# Side-chain chemistry at a minibinder interface with HycA

The site on the formate hydrogenlyase regulator HycA of Enterobacteriaceae posed a mixed chemical problem. A strand offered backbone hydrogen bonds, while a neighbouring helix interspersed polar and hydrophobic side chains, and a 65-residue minibinder had to complement both. All structures and outcomes here were computational predictions, untested by experiment.

Target sequence: MTISELSVKAEFIADRHRRLQSQWHTYCNTLVQAITLSKYKLHHAISCEPEEGLSFYLFDHFIIRVVQAPDFNCHTIHYRLETRDGKESALIASAELDHKGMLDGQIANQDRPAVLEHYLSKIGKIYDCLYEAIEKDRPLEIADFAPDCAGLVLA

Starting binder: MEEIEAEVDSVEEFVKALEEFKRKTKETGEPMKLTVDYNGLIYLISSESGSPEFIYDSLKELLNQ

A model of the two together, with the target as the first chain:
């Protein structure tokens, strides 16, 4: 309608976008700090590109990607597993991170111990699947990790 | 692209390695890559991204606590 009314709406939209991106940056920072302090031996290597997300390298073969969903004003974080050659990927888990900094509505995204435990709960099935396949001497495919691929059996 | 390697066992040493990397990147003006081995965990850092600044700020925050 008027330029004044549009300006108020624009400021609100810009403020919400800024807050959401600030919370994403805080989440990435908190997770990297928590992993650095924990000295866990779960990941071989880390690459941090806040604009594109976090990458954690496993066993010379897999990459865990932690990325903000690309849609505007989307509160979703995706946890994806990819092969290192980039040819296969699957969505392993998701989480919500709102503009107020609440992770899945319950965790403050600056709380390093809580954020780390939350991350581990999201990606833990990767290790479950790997452990089972190796214990049974079966080859692995990315499809074996996807939540909705139950019963897929291929050689 | 030039690749620099560092082995560190403390956050203080890690920050120093990042400071040296940032200085060398400024001096050369060319793309560089830093690999930091922090107690067996490898950090892959490229001068062509925001990664050096992000990790530096993150680790400095830890030192100032």
């Amino acid at each position: 309608m008027t330029i004044s009314e549009l300006s108020v709406k624009a400021e609100f939209i810009a403020d919400r976008h800024r807050r959401l991106q600030s919370q994403w940056h805080t989440y990435c920072n908190t997770l990297v700090q928590a992993i650095t302090l924990s000295k866990y031996k779960l990941h071989h290597a880390i690459s941090c590109e806040p604009e594109e997300g976090l990458s954690f390298y496993l066993f010379d073969h897999f990459i865990i990607r932690v990325v903000q969903a690309p849609d505007f004003n989307c509160h979703t974080i995706h946890y994806r597993l990819e092969t290192r050659d980039g040819k296969e990927s699957a969505l392993i888990a998701s989480a919500e991170l709102d503009h107020k900094g609440m992770l899945d509505g319950q965790i403050a995204n600056q709380d390093r111990p809580a954020v780390l435990e939350h991350y581990l709960s999201k990606i833990g099935k990767i290790y479950d699947c790997l452990y089972e396949a190796i214990e049974k001497d079966r080859p692995l495919e990315i499809a074996d990790f996807a939540p909705d691929c139950a019963g897929l059996v291929l050689a | 692209m030039e690749e620099i390697e560092a082995e560190v066992d403390s956050v203080e040493e890690f920050v120093k390695a990042l400071e040296e990397f940032k200085r060398k990147t400024k001096e050369t003006g060319e793309p560089m890559k830093l690999t930091v081995d922090y107690n067996g965990l490898i950090y892959l850092i490229s001068s062509e991204s925001g990664s050096p600044e992000f990790i530096y700020d993150s680790l400095k925050e830890l030192l100032n606590q």

Initially, binder residues 41–44 ran alongside the target strand, and Tyr43 hydrogen-bonded to target Thr36. On the binder's second helix, Phe54 lay against target His25, Cys28, Asn29, Cys48 and Pro50, while Ser58 and Glu61 bonded to target Asn29 and Gln33. Each step mutated the best design so far and was compared with it. Residues belong to the binder unless assigned to the target.

## Step 1: leucine, lysine, alanine and tyrosine in place of Gly40, Tyr43, Phe54 and Ser58

With these mutations, the predicted verdict for binding was severe impairment. No reliable complex emerged. Removing the interface rings of Tyr43 and Phe54 was a plausible cause, but no mutation was tested alone.

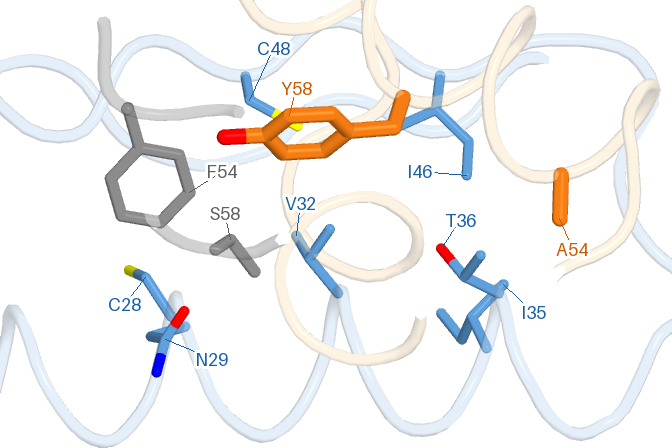
Alanine and tyrosine in place of Phe54 and Ser58, overlaid on the earlier pose near target Cys28, Asn29 and Val32 (old side chains gray, new orange, target blue). The close-ups each come from a single predicted structure, whose polar contacts are dashed; some don't hold up in repeat predictions, and the text doesn't count them.

## Step 2: tyrosine in place of both Phe54 and Leu62

This variant, modelled with the target, was seemingly a far weaker binder and could not be placed with confidence. Leu62 had rested on target Gln33 and Leu37. Extra bulk there, or a hydroxyl in the Phe54 site, may have fitted poorly.

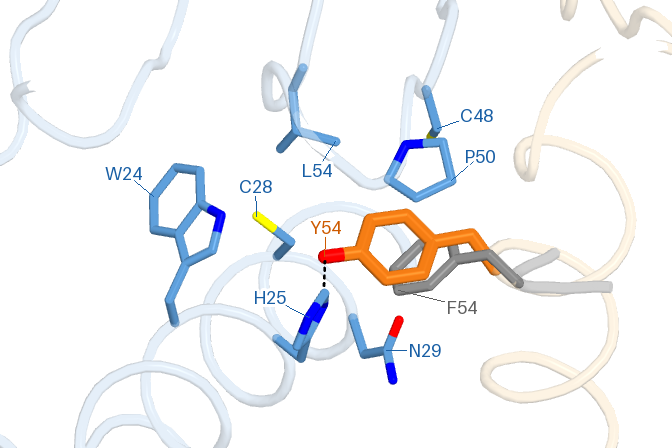
Tyrosine in place of Phe54, near target His25, Cys28 and Cys48.

## Step 3: serine, tyrosine, histidine and leucine in place of Tyr38, Ile42, Ser51 and Phe54

Where these mutations were made, predicted affinity fell steeply. The original residues had touched target Thr36, Ala45 and Cys48, among others, but the variant's placement was too uncertain to show which change mattered.

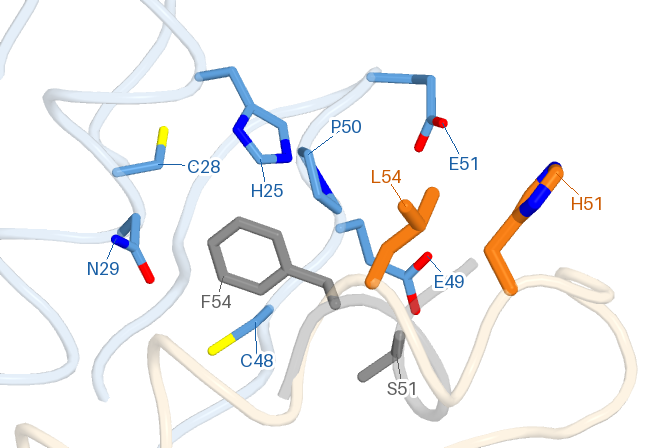
Leucine and histidine in place of Phe54 and Ser51, overlaid on the earlier pose near target Cys28, Cys48 and Pro50.

## Step 4: glutamate in place of Gln65

With glutamate introduced, the computed verdict for binding was improvement. The glutamine's hydrogen bond to target Arg112 became a salt bridge, suggesting that the positive arginine favoured a charged partner. The mutation was carried forward.

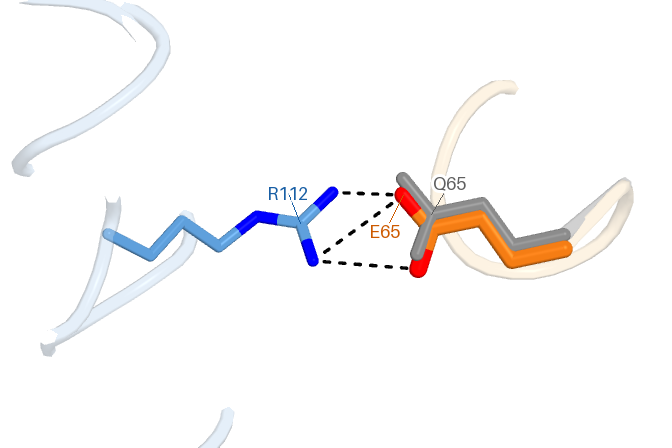
Glutamate in place of Gln65, beside target Arg112.

## Step 5: threonine and methionine in place of Glu48 and Leu59

The modelled variant was seemingly a stronger binder, and both mutations were kept. Leu59 had only grazed target Thr36, whereas the longer, flexible methionine settled against it, and Leu41 gained contact with target Ile35. Position 48 made no lasting contact in either form, so methionine was the likelier, though unproven, contributor.

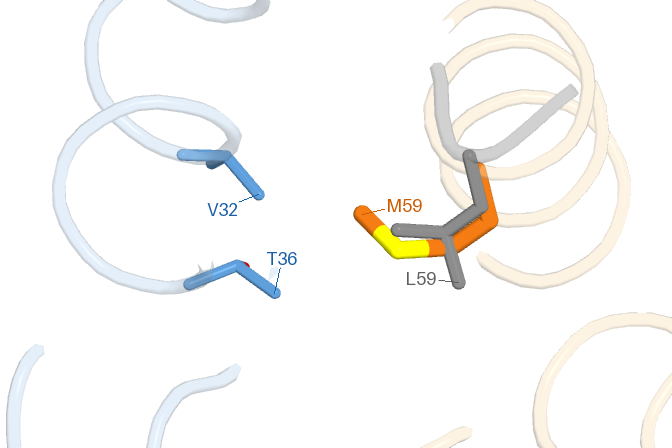
Methionine in place of Leu59, near target Val32 and Thr36.

## Step 6: asparagine and tyrosine in place of Tyr43 and Leu62

With this pair, predicted affinity dropped sharply, and no dependable binding arrangement remained. Asparagine was probably too short to reproduce the Tyr43 contacts with target Thr36 and Ile46. Tyrosine at 62, shared with step 2, was also suspect.

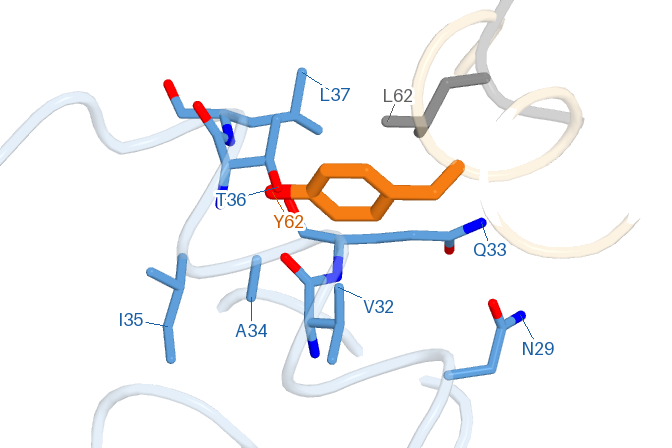
Tyrosine in place of Leu62, overlaid on the earlier pose near target Gln33, Thr36 and Leu37.

## Step 7: threonine, phenylalanine, glutamine and alanine in place of Ile42, Ile55, Glu61 and Leu63

The predicted verdict for binding was improvement, and all four mutations were retained. Ile55 had touched target Cys48, whereas the broader Phe55 also reached target Val32 and Ser47, bridging helix and strand. Thr42 regained a backbone hydrogen bond to target His44, Gln61 preserved the bonds to target Asn29 and Gln33, and position 63 stayed outside the interface. The bridging ring may have helped, but its share was not isolated.

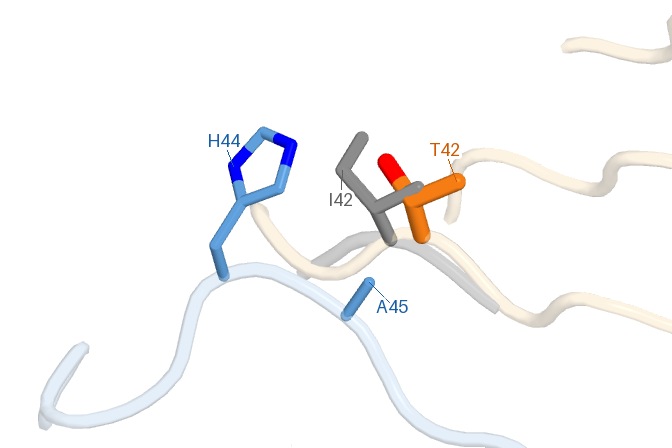
Threonine in place of Ile42, beside target His44 and Ala45.

## Step 8: valine in place of Ser58

The valine variant, modelled in the complex, seemed no different as a binder and was not kept. Serine's side-chain hydrogen bonds to target Asn29 and Gln33 gave way to packing, while the backbone bond to that glutamine survived. The hydroxyl therefore appeared dispensable.

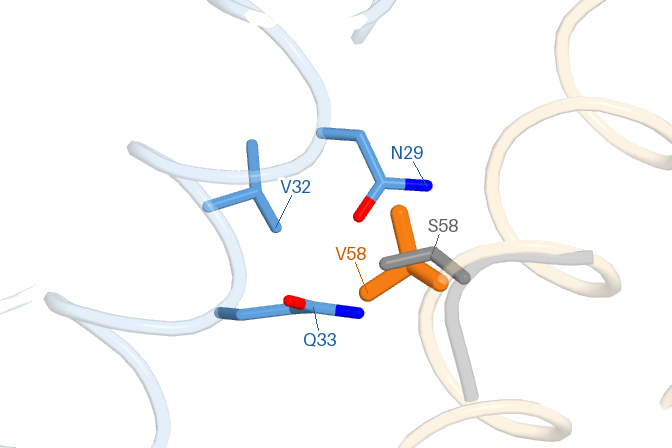
Valine in place of Ser58, near target Asn29, Val32 and Gln33.

## Step 9: isoleucine in place of Leu41 and Thr42, tryptophan in place of Phe54, and valine in place of Phe55

Where these mutations were made, computed affinity fell far. Val55 no longer reached target Val32 or Ser47, Trp54 lost target His25, and Ile41 left the target strand for target Ile35. Ile42 also lacked the bond to target His44, so several losses may have combined.

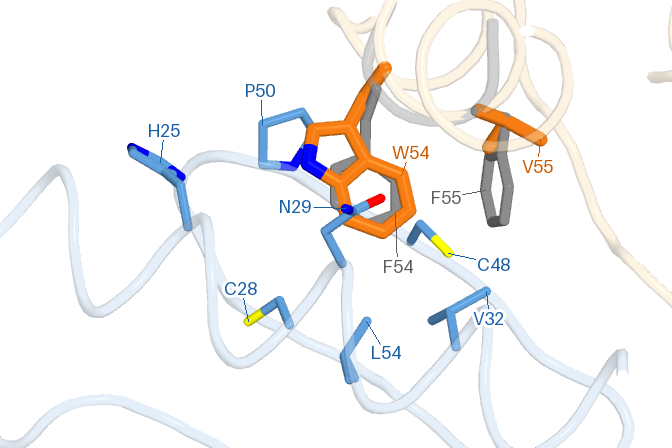
Tryptophan and valine in place of Phe54 and Phe55, near target His25, Val32 and Cys48.

## Step 10: phenylalanine, aspartate, proline and methionine in place of Leu41, Phe54, Ser58 and Leu62

The predicted verdict for binding was severe impairment. The binder shifted, and Asp54 left the target helix, merely brushing target Cys48, Glu49 and Pro50. Phe41 moved to target Ile35, while Pro58 and Met62 kept their neighbours. A carboxylate probably suited the largely nonpolar Phe54 site poorly, and proline may have strained the binder's helix.

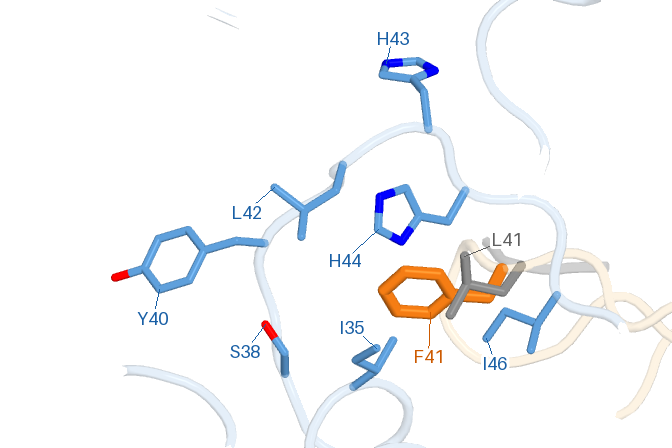
Phenylalanine in place of Leu41, near target Ile35, His43 and Ile46.

## Step 11: asparagine in place of Asp57

The modelled asparagine variant seemed to bind about equally well and was set aside. Neither residue held contact with the target, which probably explained why removing the charge mattered little.

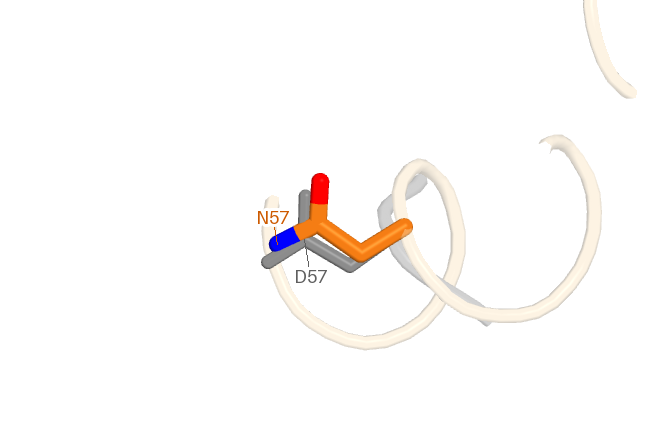
Asparagine in place of Asp57, with no target residue close enough to draw.

## Step 12: asparagine and valine in place of Asp57 and Ser58

With both mutations, predicted affinity was essentially preserved, and neither was adopted. Asn57 stayed clear of the target, and Val58 again traded side-chain hydrogen bonds for packing against target Asn29 and Gln33.

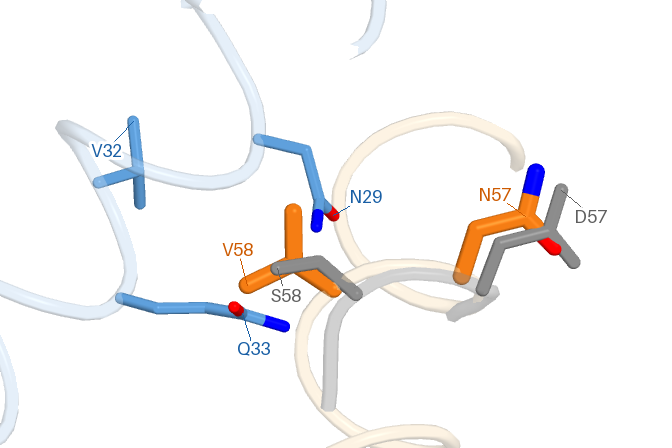
Asparagine and valine in place of Asp57 and Ser58, with target Asn29, Val32 and Gln33.

## Step 13: phenylalanine in place of Leu62

With phenylalanine introduced, the computed verdict for binding was impairment. The ring kept leucine's contacts and added target Thr36 and Arg112, but Tyr43 and Met59 lost their packing against that threonine. The larger residue apparently gained contacts at its neighbours' expense.

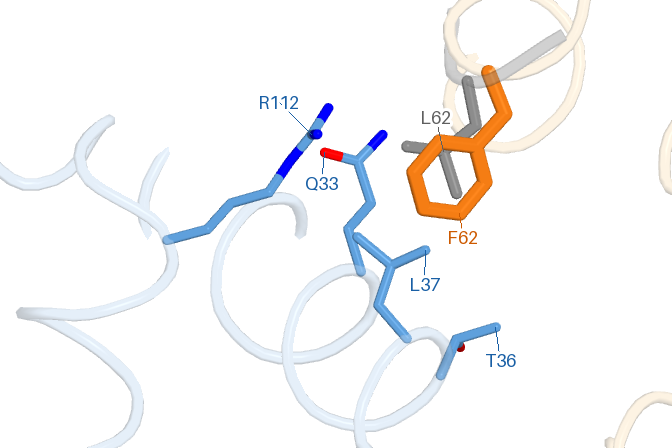
Phenylalanine in place of Leu62, near target Gln33, Thr36, Leu37 and Arg112.

## Step 14: aspartate in place of Leu41

The modelled aspartate variant was seemingly no different as a binder, so leucine stayed. Asp41 formed a salt bridge with target Lys41 but gave up packing against target His43 and His44, and hydrogen bonds from Thr42, Ser49 and Ser51 disappeared. Gains and losses may have cancelled.

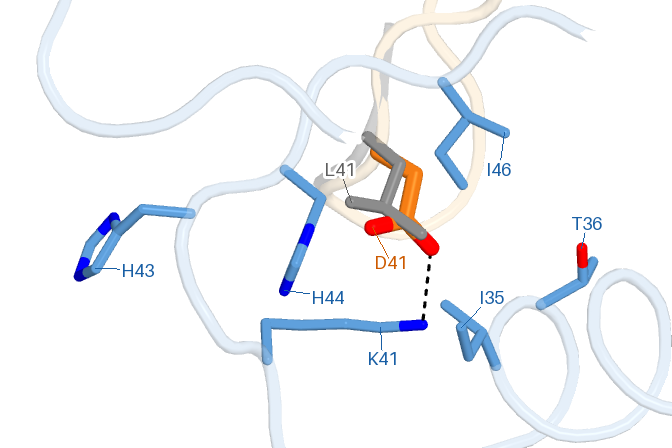
Aspartate in place of Leu41, near target Lys41, His43 and Ile46.

## Step 15: methionine in place of Phe55

Where methionine was introduced, expected affinity held roughly level, and phenylalanine was retained. Methionine lost target Ser47 but still spanned target Val32 and Cys48, suggesting that hydrophobic reach mattered more than aromaticity.

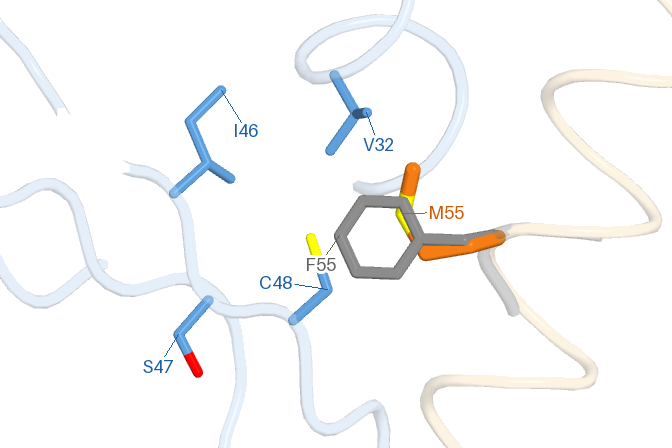
Methionine in place of Phe55, near target Val32, Ser47 and Cys48.

## Step 16: isoleucine and valine in place of Pro52 and Ser58

The predicted verdict for binding was no appreciable change, and the pair was not kept. Position 52 engaged the target in neither form. Val58 rested against target Asn29 and kept its backbone bond to target Gln33.

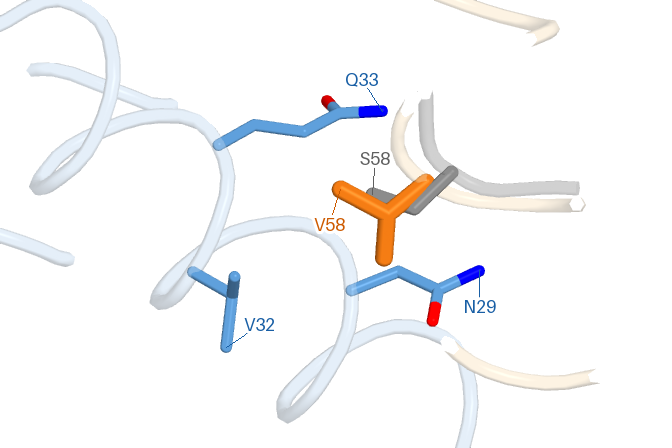
Valine in place of Ser58, beside target Asn29, Val32 and Gln33.

## Step 17: phenylalanine in place of Tyr43

This variant, modelled with the target, seemed a comparable binder and was not adopted. The hydrogen bond to target Thr36 vanished, but the ring still lay against target Thr36 and Ile46, implying that packing was its main contribution.

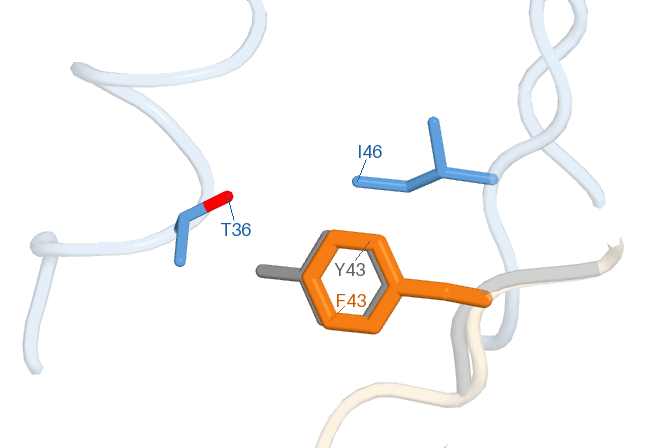
Phenylalanine in place of Tyr43, near target Thr36 and Ile46.

## The final design and what HycA favoured

The best design overall came from step 7 and included the mutations of steps 4 and 5. It was predicted to bind far better than the starting design, with a confidently modelled interface.

Final binder: MEEIEAEVDSVEEFVKALEEFKRKTKETGEPMKLTVDYNGLTYLISSTSGSPEFFYDSMKQLANE

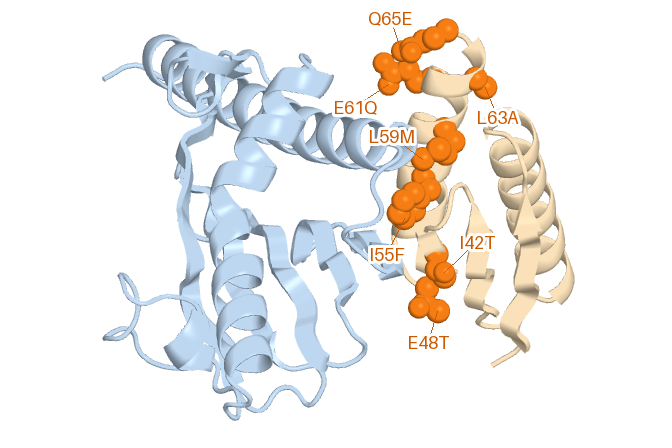
The final complex, with the target pale blue, the binder pale orange and side chains differing from the start as orange spheres.

The predictions favoured a binder strand pairing through positions 42 and 44 with target His44 and Ile46, and an aromatic ring at 43, with or without a hydroxyl. On the helix they favoured phenylalanine at 54, a long or broad hydrophobic residue at 55, probably methionine at 59, and leucine at 62. An acidic residue at 65 suited target Arg112. Position 58 accepted serine or valine, and position 41 leucine or aspartate.

The predictions argued against aromatic bulk at 62 and against replacing Phe54. Every variant lacking that phenylalanine fared far worse, although each also carried other mutations.